The target, a RING-type domain-containing protein or one domain of it: MSKEDSLPPNCYVCNENFEATLNELHYCICDIAICSKCINSVKKSENFWICPKCNTENDVEKSMLFRTT

The starting binder, a 126-residue nanobody: QVQLQESGGGLVQPGGSLRLSCAASGFTSSYSRTYWVRQAPEKGLEWVSTIRDHGGPIYYKDSVKGRFTVSRDNAKNTLYLQMNSLKPEDAAQYYCAKIIFYYDHSHSSYISDSYRGQGTQVTVSS

Predicted complex (target, then binder):
């Protein structure tokens, strides 16, 4: 049985580790994160993405832990 | 006005200890996740620990397990990072970062916002 969830700092979709590049991750209230490449596959619009685990709508920029400017 | 303030950094020798503080203000009843992260010069932001405001397990990166411990003082709205057995690899600017989730009735969904402080420097030298 694979892990029920890939938790941060791993991307939920691709399961890659982003431990050293946290600015690539977008977070959801259900405790998953999605990297900048995978988020494109779950975007509702340029500004919102839909969590593939819990269907919560999240703001693309505001769901990042660290925003560059 | 939401604010985070890190403190407690300093210069220590290898094997030494420091306790960092993350004081939060302007936060009210909300769902949030708090992270200890660090950044060494010319390197990316590195995850150290994940903490939930409403309890649950605290997660640590593998290289700090057994050496770093998170605790909290809810009355002061403050998190602590106790760092023991410090190594030169632990030297970095340390930040606490918080992501807050708000329910948006217009979209029947949560929206989020993130915050961090200015950081506190940890230097480990022989």
């Amino acid at each position: 049985m694979s892990k029920e969830d890939s938790l941060p700092p791993n991307c939920y979709v691709c399961n890659e580790n982003f431990e050293a590049t946290l600015n690539e991750l977008h977070y959801c209230i259900c405790d998953i994160a999605i990297c900048s490449k995978c988020i494109n596959s779950v975007k509702k619009s340029e500004n919102f993405w839909i969590c593939p685990k819990c269907n919560t709508e999240n703001d693309v920029e505001k769901s990042m832990l660290f925003r560059t400017t | 006005q939401v604010q985070l303030q890190e403190s407690g950094g300093g210069l220590v020798q290898p094997g030494g200890s420091l306790r960092l503080s993350c004081a939060a203000s302007g936060f009210t009843s909300s769902y949030s996740r708090t992270y200890w992260v660090r950044q060494a010069p010319e390197k990316g932001l590195e995850w150290v620990s994940t903490i939930r405001d409403h309890g649950g397990p605290i997660y640590y990166k593998d290289s700090v397990k057994g050496r770093f411990t998170v605790s909290r003082d809810n009355a002061k709205n403050t998190l602590y990072l106790q760092m023991n057995s410090l190594k030169p690899e632990d030297a970095a600017q340390y930040y606490c970062a918080k992501i807050i989730f708000y329910y948006d009735h217009s979209h029947s969904s949560y929206i989020s916002d993130s915050y961090r402080g200015q950081g506190t420097q940890v230097t480990v030298s022989s």

The site centres on a hydrophobic surface formed by target Tyr27, Ile29, Leu65 and Phe66. The nanobody's CDR1 and CDR3 cover much of it, and CDR3 continues to target Thr56, Glu57 and Lys62. Framework residues meet target Leu22 and Phe66, while salt bridges engage target Glu19, Asp31 and Arg67. Numbering is sequential along each chain, and all mutations are in the binder. The structures are computed, and every effect is a prediction from the modelled interface, not a measurement. Each variant is compared with the reference, the best design so far.

Arg52→Lys/Phe101→Asn is expected to make little difference. In CDR2, lysine preserves arginine's salt bridge to target Asp31. In CDR3, the smaller, polar asparagine keeps target Ile29 but lets go of Tyr27 and Cys28, at no evident net cost.

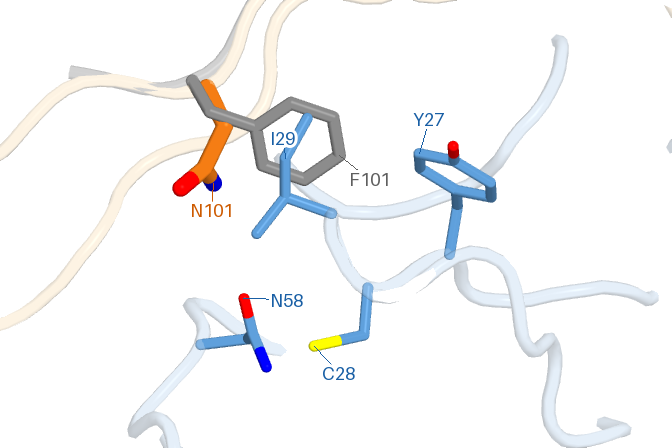
Phe101→Asn, with the old side chain in gray, the new one in orange, and target Tyr27, Cys28, Ile29 and Asn58 in blue. The close-ups each come from a single predicted structure, whose polar contacts are dashed; the discussion ignores those that don't recur across predictions.

Ile111→Tyr/Ser114→Ile, both in CDR3, is predicted to be neutral. Ile111 only grazes target Glu57, whereas tyrosine rests against target Lys62. Position 114 exchanges hydrogen bonds to the backbone of target Met64 and Leu65 for packing that extends from Leu65 to Phe66, so gains and losses may cancel.

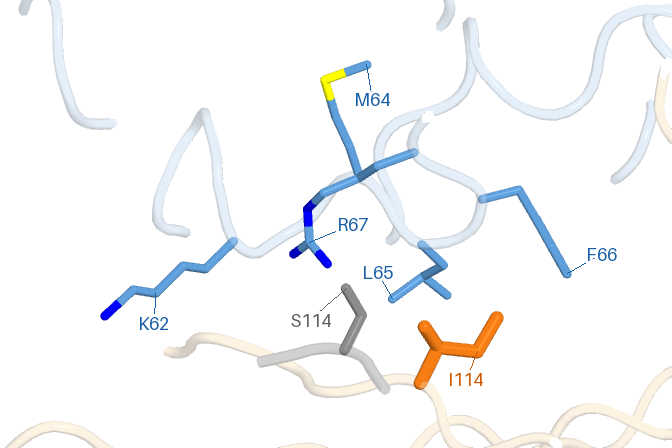
Ser114→Ile beside target Met64, Leu65 and Phe66.

Tyr59→Trp should leave predicted binding about where it is. This CDR2 tyrosine lies against target Leu7, which the larger indole merely brushes, suggesting that little depends on this contact.

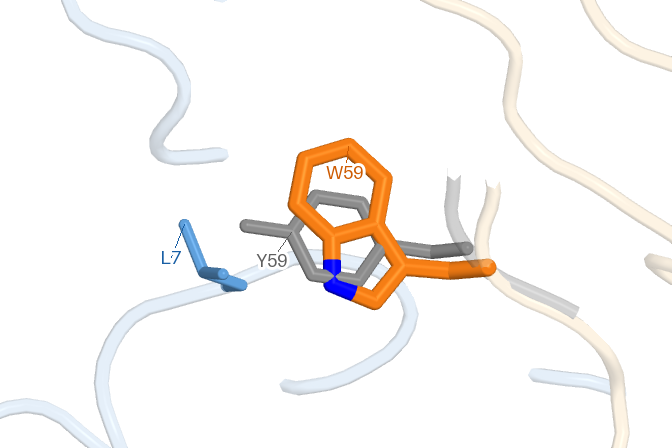
Tyr59→Trp beside target Leu7.

Ser109→Lys/Ser114→Phe is expected neither to help nor to hurt. In CDR3, Lys109 adds a salt bridge to serine's contact with target Glu57 and reaches target Phe48. Phe114 spreads over target Tyr27 and Ser63 through Leu65, with backbone hydrogen bonds to Lys62 and Arg67. However, the Ser114 hydroxyl is gone and binder Tyr35, Ala97 and Phe101 each lose packing, which may offset the gains.

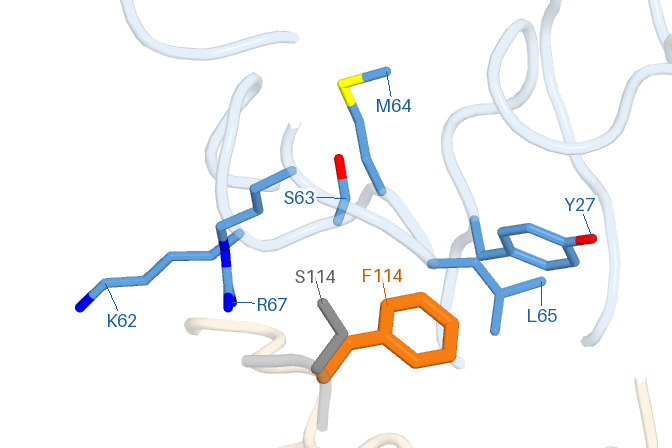
Ser114→Phe with target Tyr27, Ser63, Met64 and Leu65.

Tyr35→Lys/Ser112→Tyr is expected to hurt. In the reference, CDR1's Tyr35 covers target Tyr27 and Leu65, and CDR3's Ser112 hydrogen-bonds to the backbone of target Lys62. The variant cannot be placed reliably, so its contacts are unknown. A charge on hydrophobic surface or a bulky ring near backbone could each be responsible.

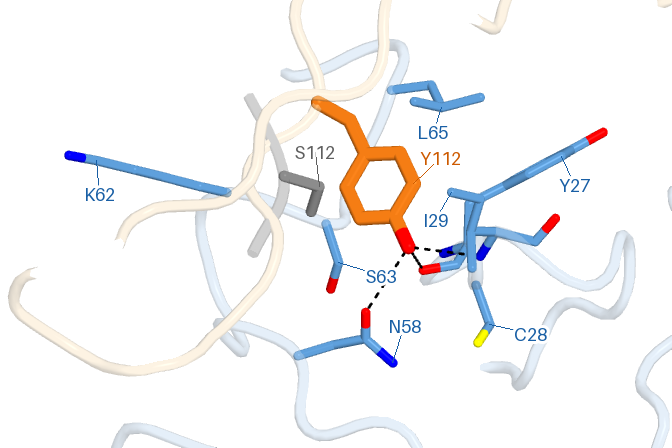
Ser112→Tyr with target Tyr27, Lys62, Ser63 and Leu65.

For Ser30→Asp/Ser114→Thr, the prediction is essentially unchanged. Position 30 in CDR1 makes no consistent target contact as either residue. Threonine retains a hydroxyl and reproduces serine's hydrogen bonds to the backbone of target Met64 and Leu65, along with its packing against Leu65.

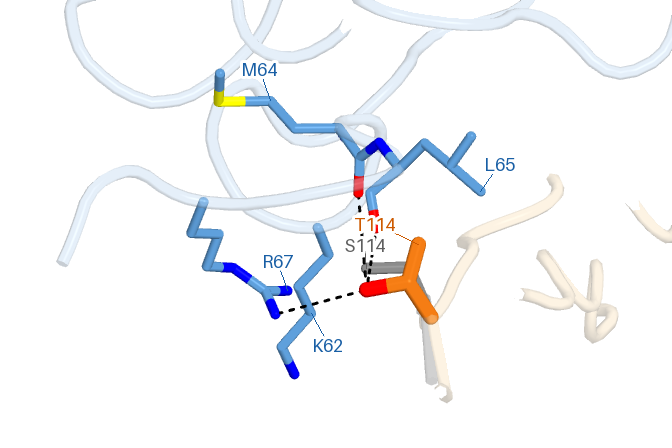
Ser114→Thr near target Lys62, Met64, Leu65 and Arg67.

Ile99→Tyr/Ser114→Gln is also expected to have little effect. Tyr99, in CDR3, meets target Tyr27 and Leu65 just as isoleucine does. The longer glutamine shifts its hydrogen bonding along the target backbone to Phe66 and Arg67, while binder Asp113 loses its salt bridge to target Arg67, plausibly an even trade.

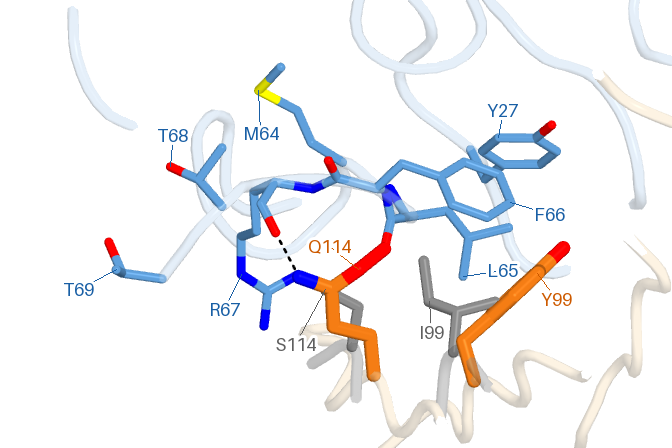
Ile99→Tyr/Ser114→Gln with target Tyr27, Leu65, Phe66 and Arg67.

Ser114→Asp is expected to help, and it becomes the reference. Aspartate leaves target Met64 and Leu65 to lie against Phe66 and hydrogen-bond to its backbone, presumably accepting from the amide NH. Binder Tyr35 gains a hydrogen bond to target Tyr27 and binder Ser109 reaches target Asn58, although some hydrophobic contacts disappear. The benefit may come from this wider resettling as much as from the carboxylate.

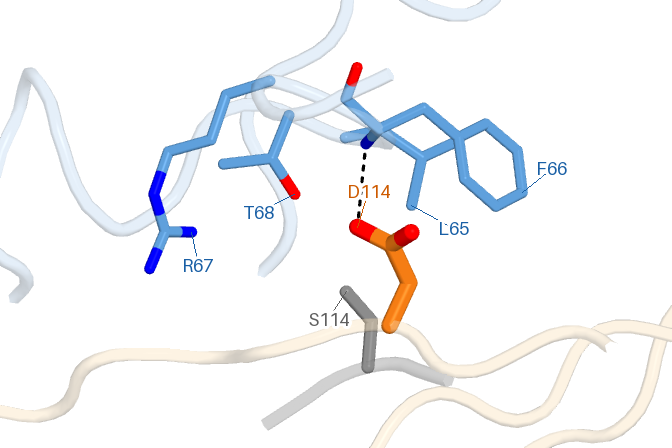
Ser114→Asp near target Leu65, Phe66 and Arg67, with the old binder superposed on the new pose.

Ile99→Ala/Asp114→Thr is expected to help further, and both mutations are carried forward. Alanine still touches target Leu65, and Thr114 moves the hydrogen bond from the backbone of target Phe66 to that of Leu65. Binder Tyr35 leaves target Tyr27 for Leu65 and Phe66. A smaller residue at 99 may let that hydrophobic pair settle closer, though neither mutation is isolated here.

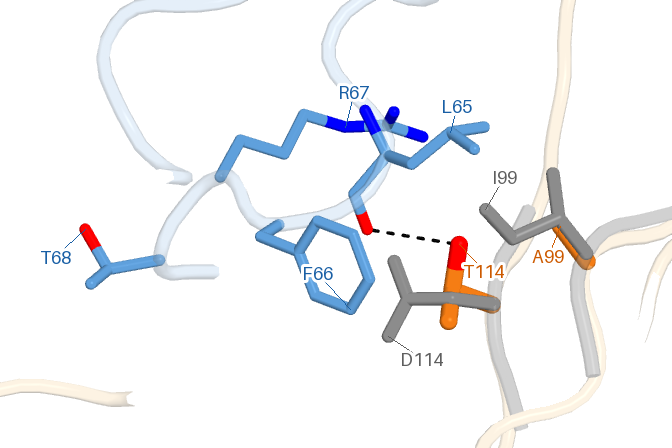
Ile99→Ala/Asp114→Thr with target Leu65, Phe66 and Arg67.

Tyr31→Val/Thr114→Leu is expected to help and gives the new reference. In CDR1, valine maintains tyrosine's contact with target Ile29. Leucine gives up threonine's hydrogen bond to sit against target Leu65 and Phe66, and binder Phe101 picks up target Cys28. An aliphatic side chain suits that greasy patch, but the valine may share the credit.

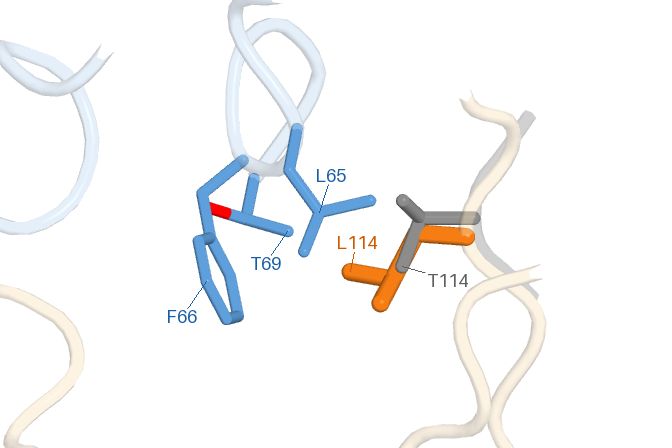
Thr114→Leu beside target Leu65, Phe66 and Thr69.

Tyr110→Glu is expected to hurt badly. This CDR3 tyrosine lays its ring on target Ile29 and Thr56 while its backbone pairs with that of target Glu57 and Asp59. Glutamate touches only target Asn58, and binder Phe101 and Ser112 lose contacts too. The ring probably anchors the loop, and a negative charge is a poor match for this acidic stretch.

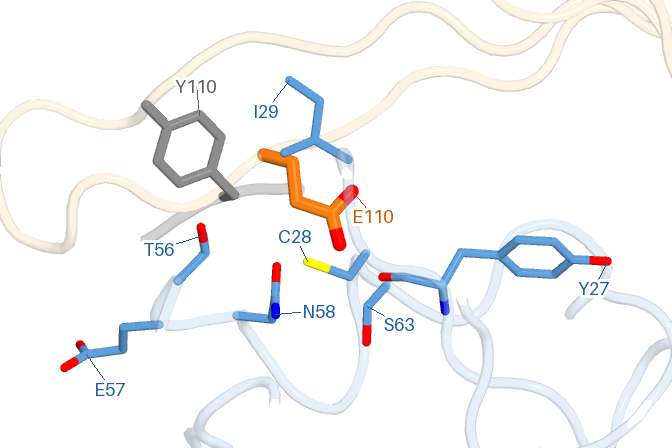
Tyr110→Glu with target Ile29, Thr56, Glu57 and Asn58.

Ser109→Thr is predicted to change little. Both residues contact target Phe48, Glu57, Asn58 and Asp59, so the extra methyl group seems to fit without adding anything useful.

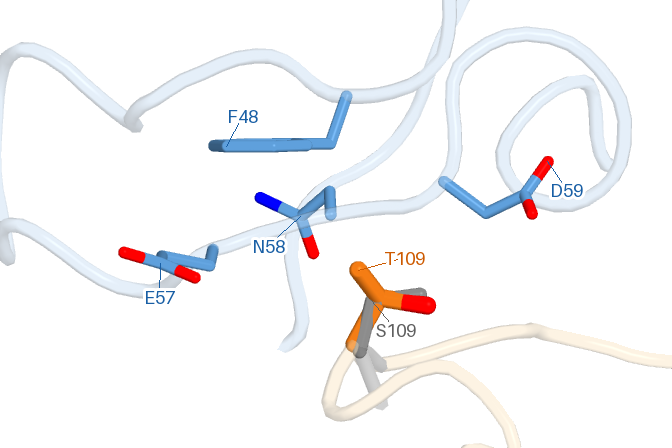
Ser109→Thr with target Phe48, Glu57, Asn58 and Asp59.

Ser106→Asp/Leu114→Ile is expected to hurt considerably. Position 106 in CDR3 has no stable partner before or after. Isoleucine holds target Leu65 but loses Phe66, and binder Asp113's salt bridge to target Arg67 breaks. Its branching may fit this reference poorly, although Ile114 reaches Phe66 in an earlier, neutral variant. The added charge at 106 could also matter.

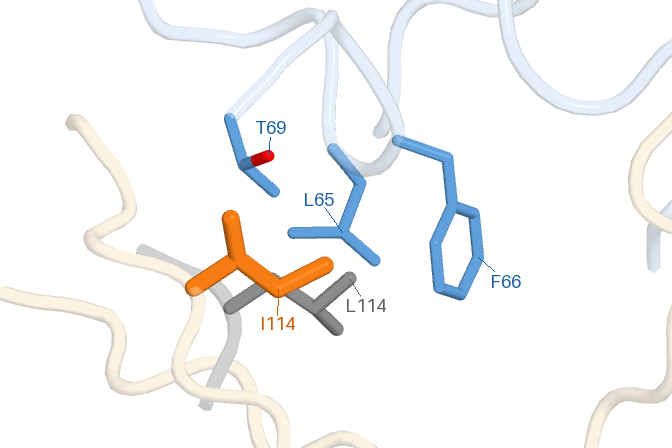
Leu114→Ile beside target Leu65, Phe66 and Thr69.

With Tyr35→His/Phe101→Tyr, predicted binding suffers greatly. Position 35 abandons target Leu65 and Phe66 for Tyr27. Position 101 keeps target Ile29 but trades Tyr27 and Cys28 for Thr56. Both rings become more polar, which may suit the hydrophobic centre less well, but their effects cannot be separated.

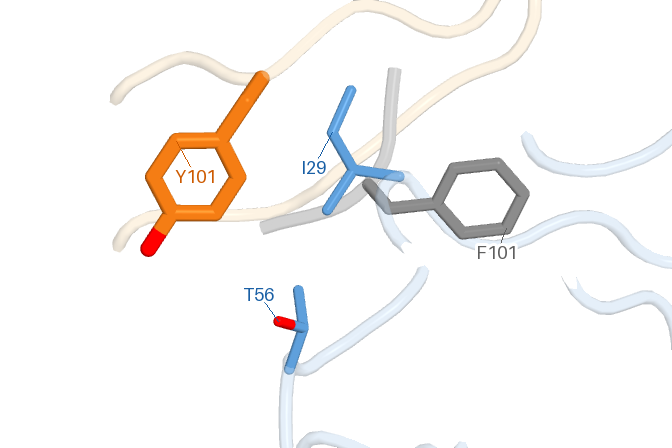
Phe101→Tyr near target Ile29 and Thr56, with the old binder superposed on the new pose.

Ala99→Ile/Ser109→Tyr is expected to hurt a great deal. The restored isoleucine touches target Tyr27 as well as Leu65, while Tyr109 keeps target Phe48 and Glu57 but loses Asn58 and Asp59. Binder Tyr110 and Ser112 lose their backbone pairing with target Asp59 and Lys62, respectively. Extra bulk at either position may lever CDR3 out of place.

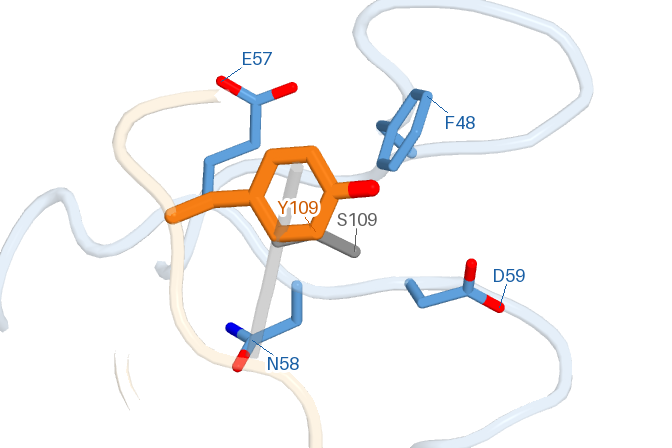
Ser109→Tyr with target Phe48, Glu57, Asn58 and Asp59.

Ser109→Lys/Tyr110→Asn is expected to hurt severely. The original pair lies along target Thr56 through Asp59, but the variant has no dependable binding geometry to compare. Since Lys109 is tolerated in an earlier background and replacing Tyr110 alone is costly, loss of the ring is the likelier cause.

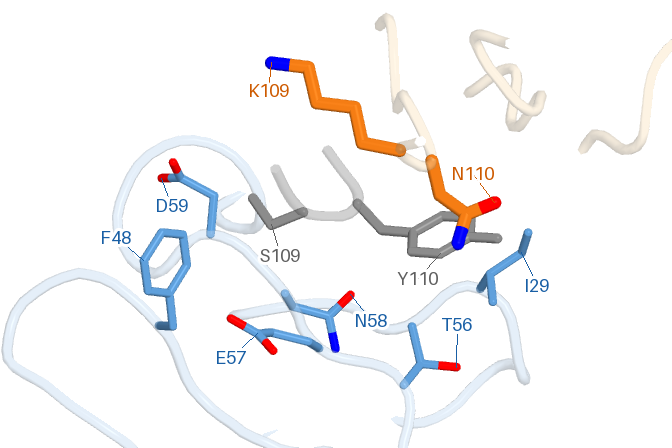
Ser109→Lys/Tyr110→Asn superposed on the earlier design's pose, with target Ile29, Phe48 and Thr56 through Asp59.

Val31→Met/Phe101→Trp is expected to hurt. Methionine contacts target Ile29 as valine does, while tryptophan retains target Cys28 and Ile29 but loses Tyr27. That loss alone is a weak explanation, since the neutral Asn101 variant shares it. The added bulk at either position may be harder to accommodate.

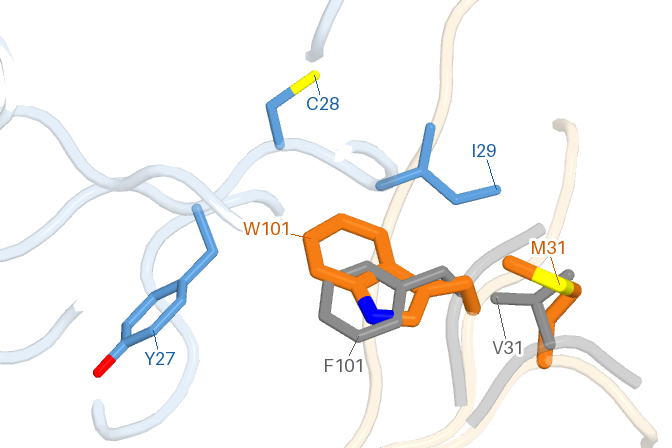
Val31→Met/Phe101→Trp beside target Tyr27, Cys28 and Ile29.

Ser112→Gly is expected to be neutral. The hydroxyl's hydrogen bond to target Lys62 disappears, but glycine preserves the main-chain bonds to target Lys62 and Arg67, suggesting that this position works mostly through its backbone.

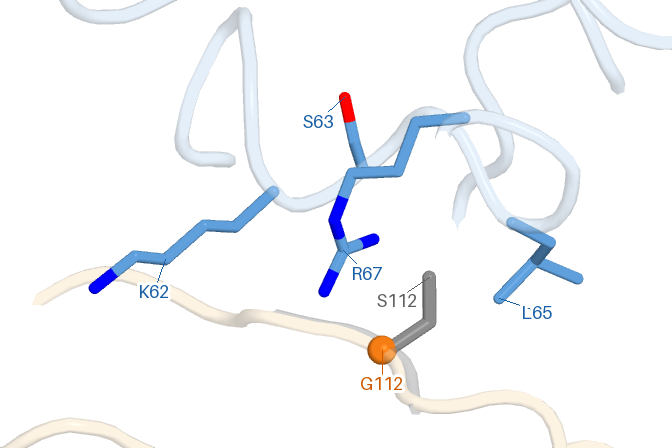
Ser112→Gly with target Lys62, Ser63, Leu65 and Arg67.

The best design overall carries Tyr31→Val/Ile99→Ala/Ser114→Leu. Its interface is modelled with confidence, and it is predicted to bind far better than the starting nanobody.

Its sequence: QVQLQESGGGLVQPGGSLRLSCAASGFTSSVSRTYWVRQAPEKGLEWVSTIRDHGGPIYYKDSVKGRFTVSRDNAKNTLYLQMNSLKPEDAAQYYCAKAIFYYDHSHSSYISDLYRGQGTQVTVSS

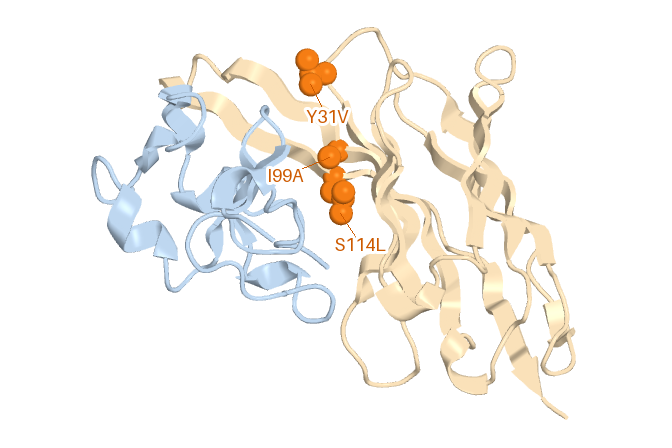
The whole final complex, with the target in pale blue, the binder in pale orange and the side chains that differ from the start as orange spheres.

The predictions favor a binder that covers target Leu65 and Phe66 with well-fitted hydrophobic side chains: tyrosine at 35, a small alanine at 99 and leucine at 114, supported by framework Leu45. Binder Val31 and Phe101 suit the neighbouring surface around target Ile29. Most of these preferences come from paired mutations, so they are best read as a combination.

The clearest single preference is for binder Tyr110, with its ring on target Ile29 and Thr56 and the CDR3 backbone paired to target Glu57, Asp59 and Lys62. Small residues fit on either side, serine or threonine at 109 and serine or glycine at 112. Binder Arg33, Lys61 and Asp113 complement the charges of target Asp31, Glu19 and Arg67, though they are untested by mutation. The predictions argue against an acidic or small polar residue at 110, and more tentatively against lysine or histidine at 35, larger rings at 101, and bulk that disturbs CDR3's backbone pairing.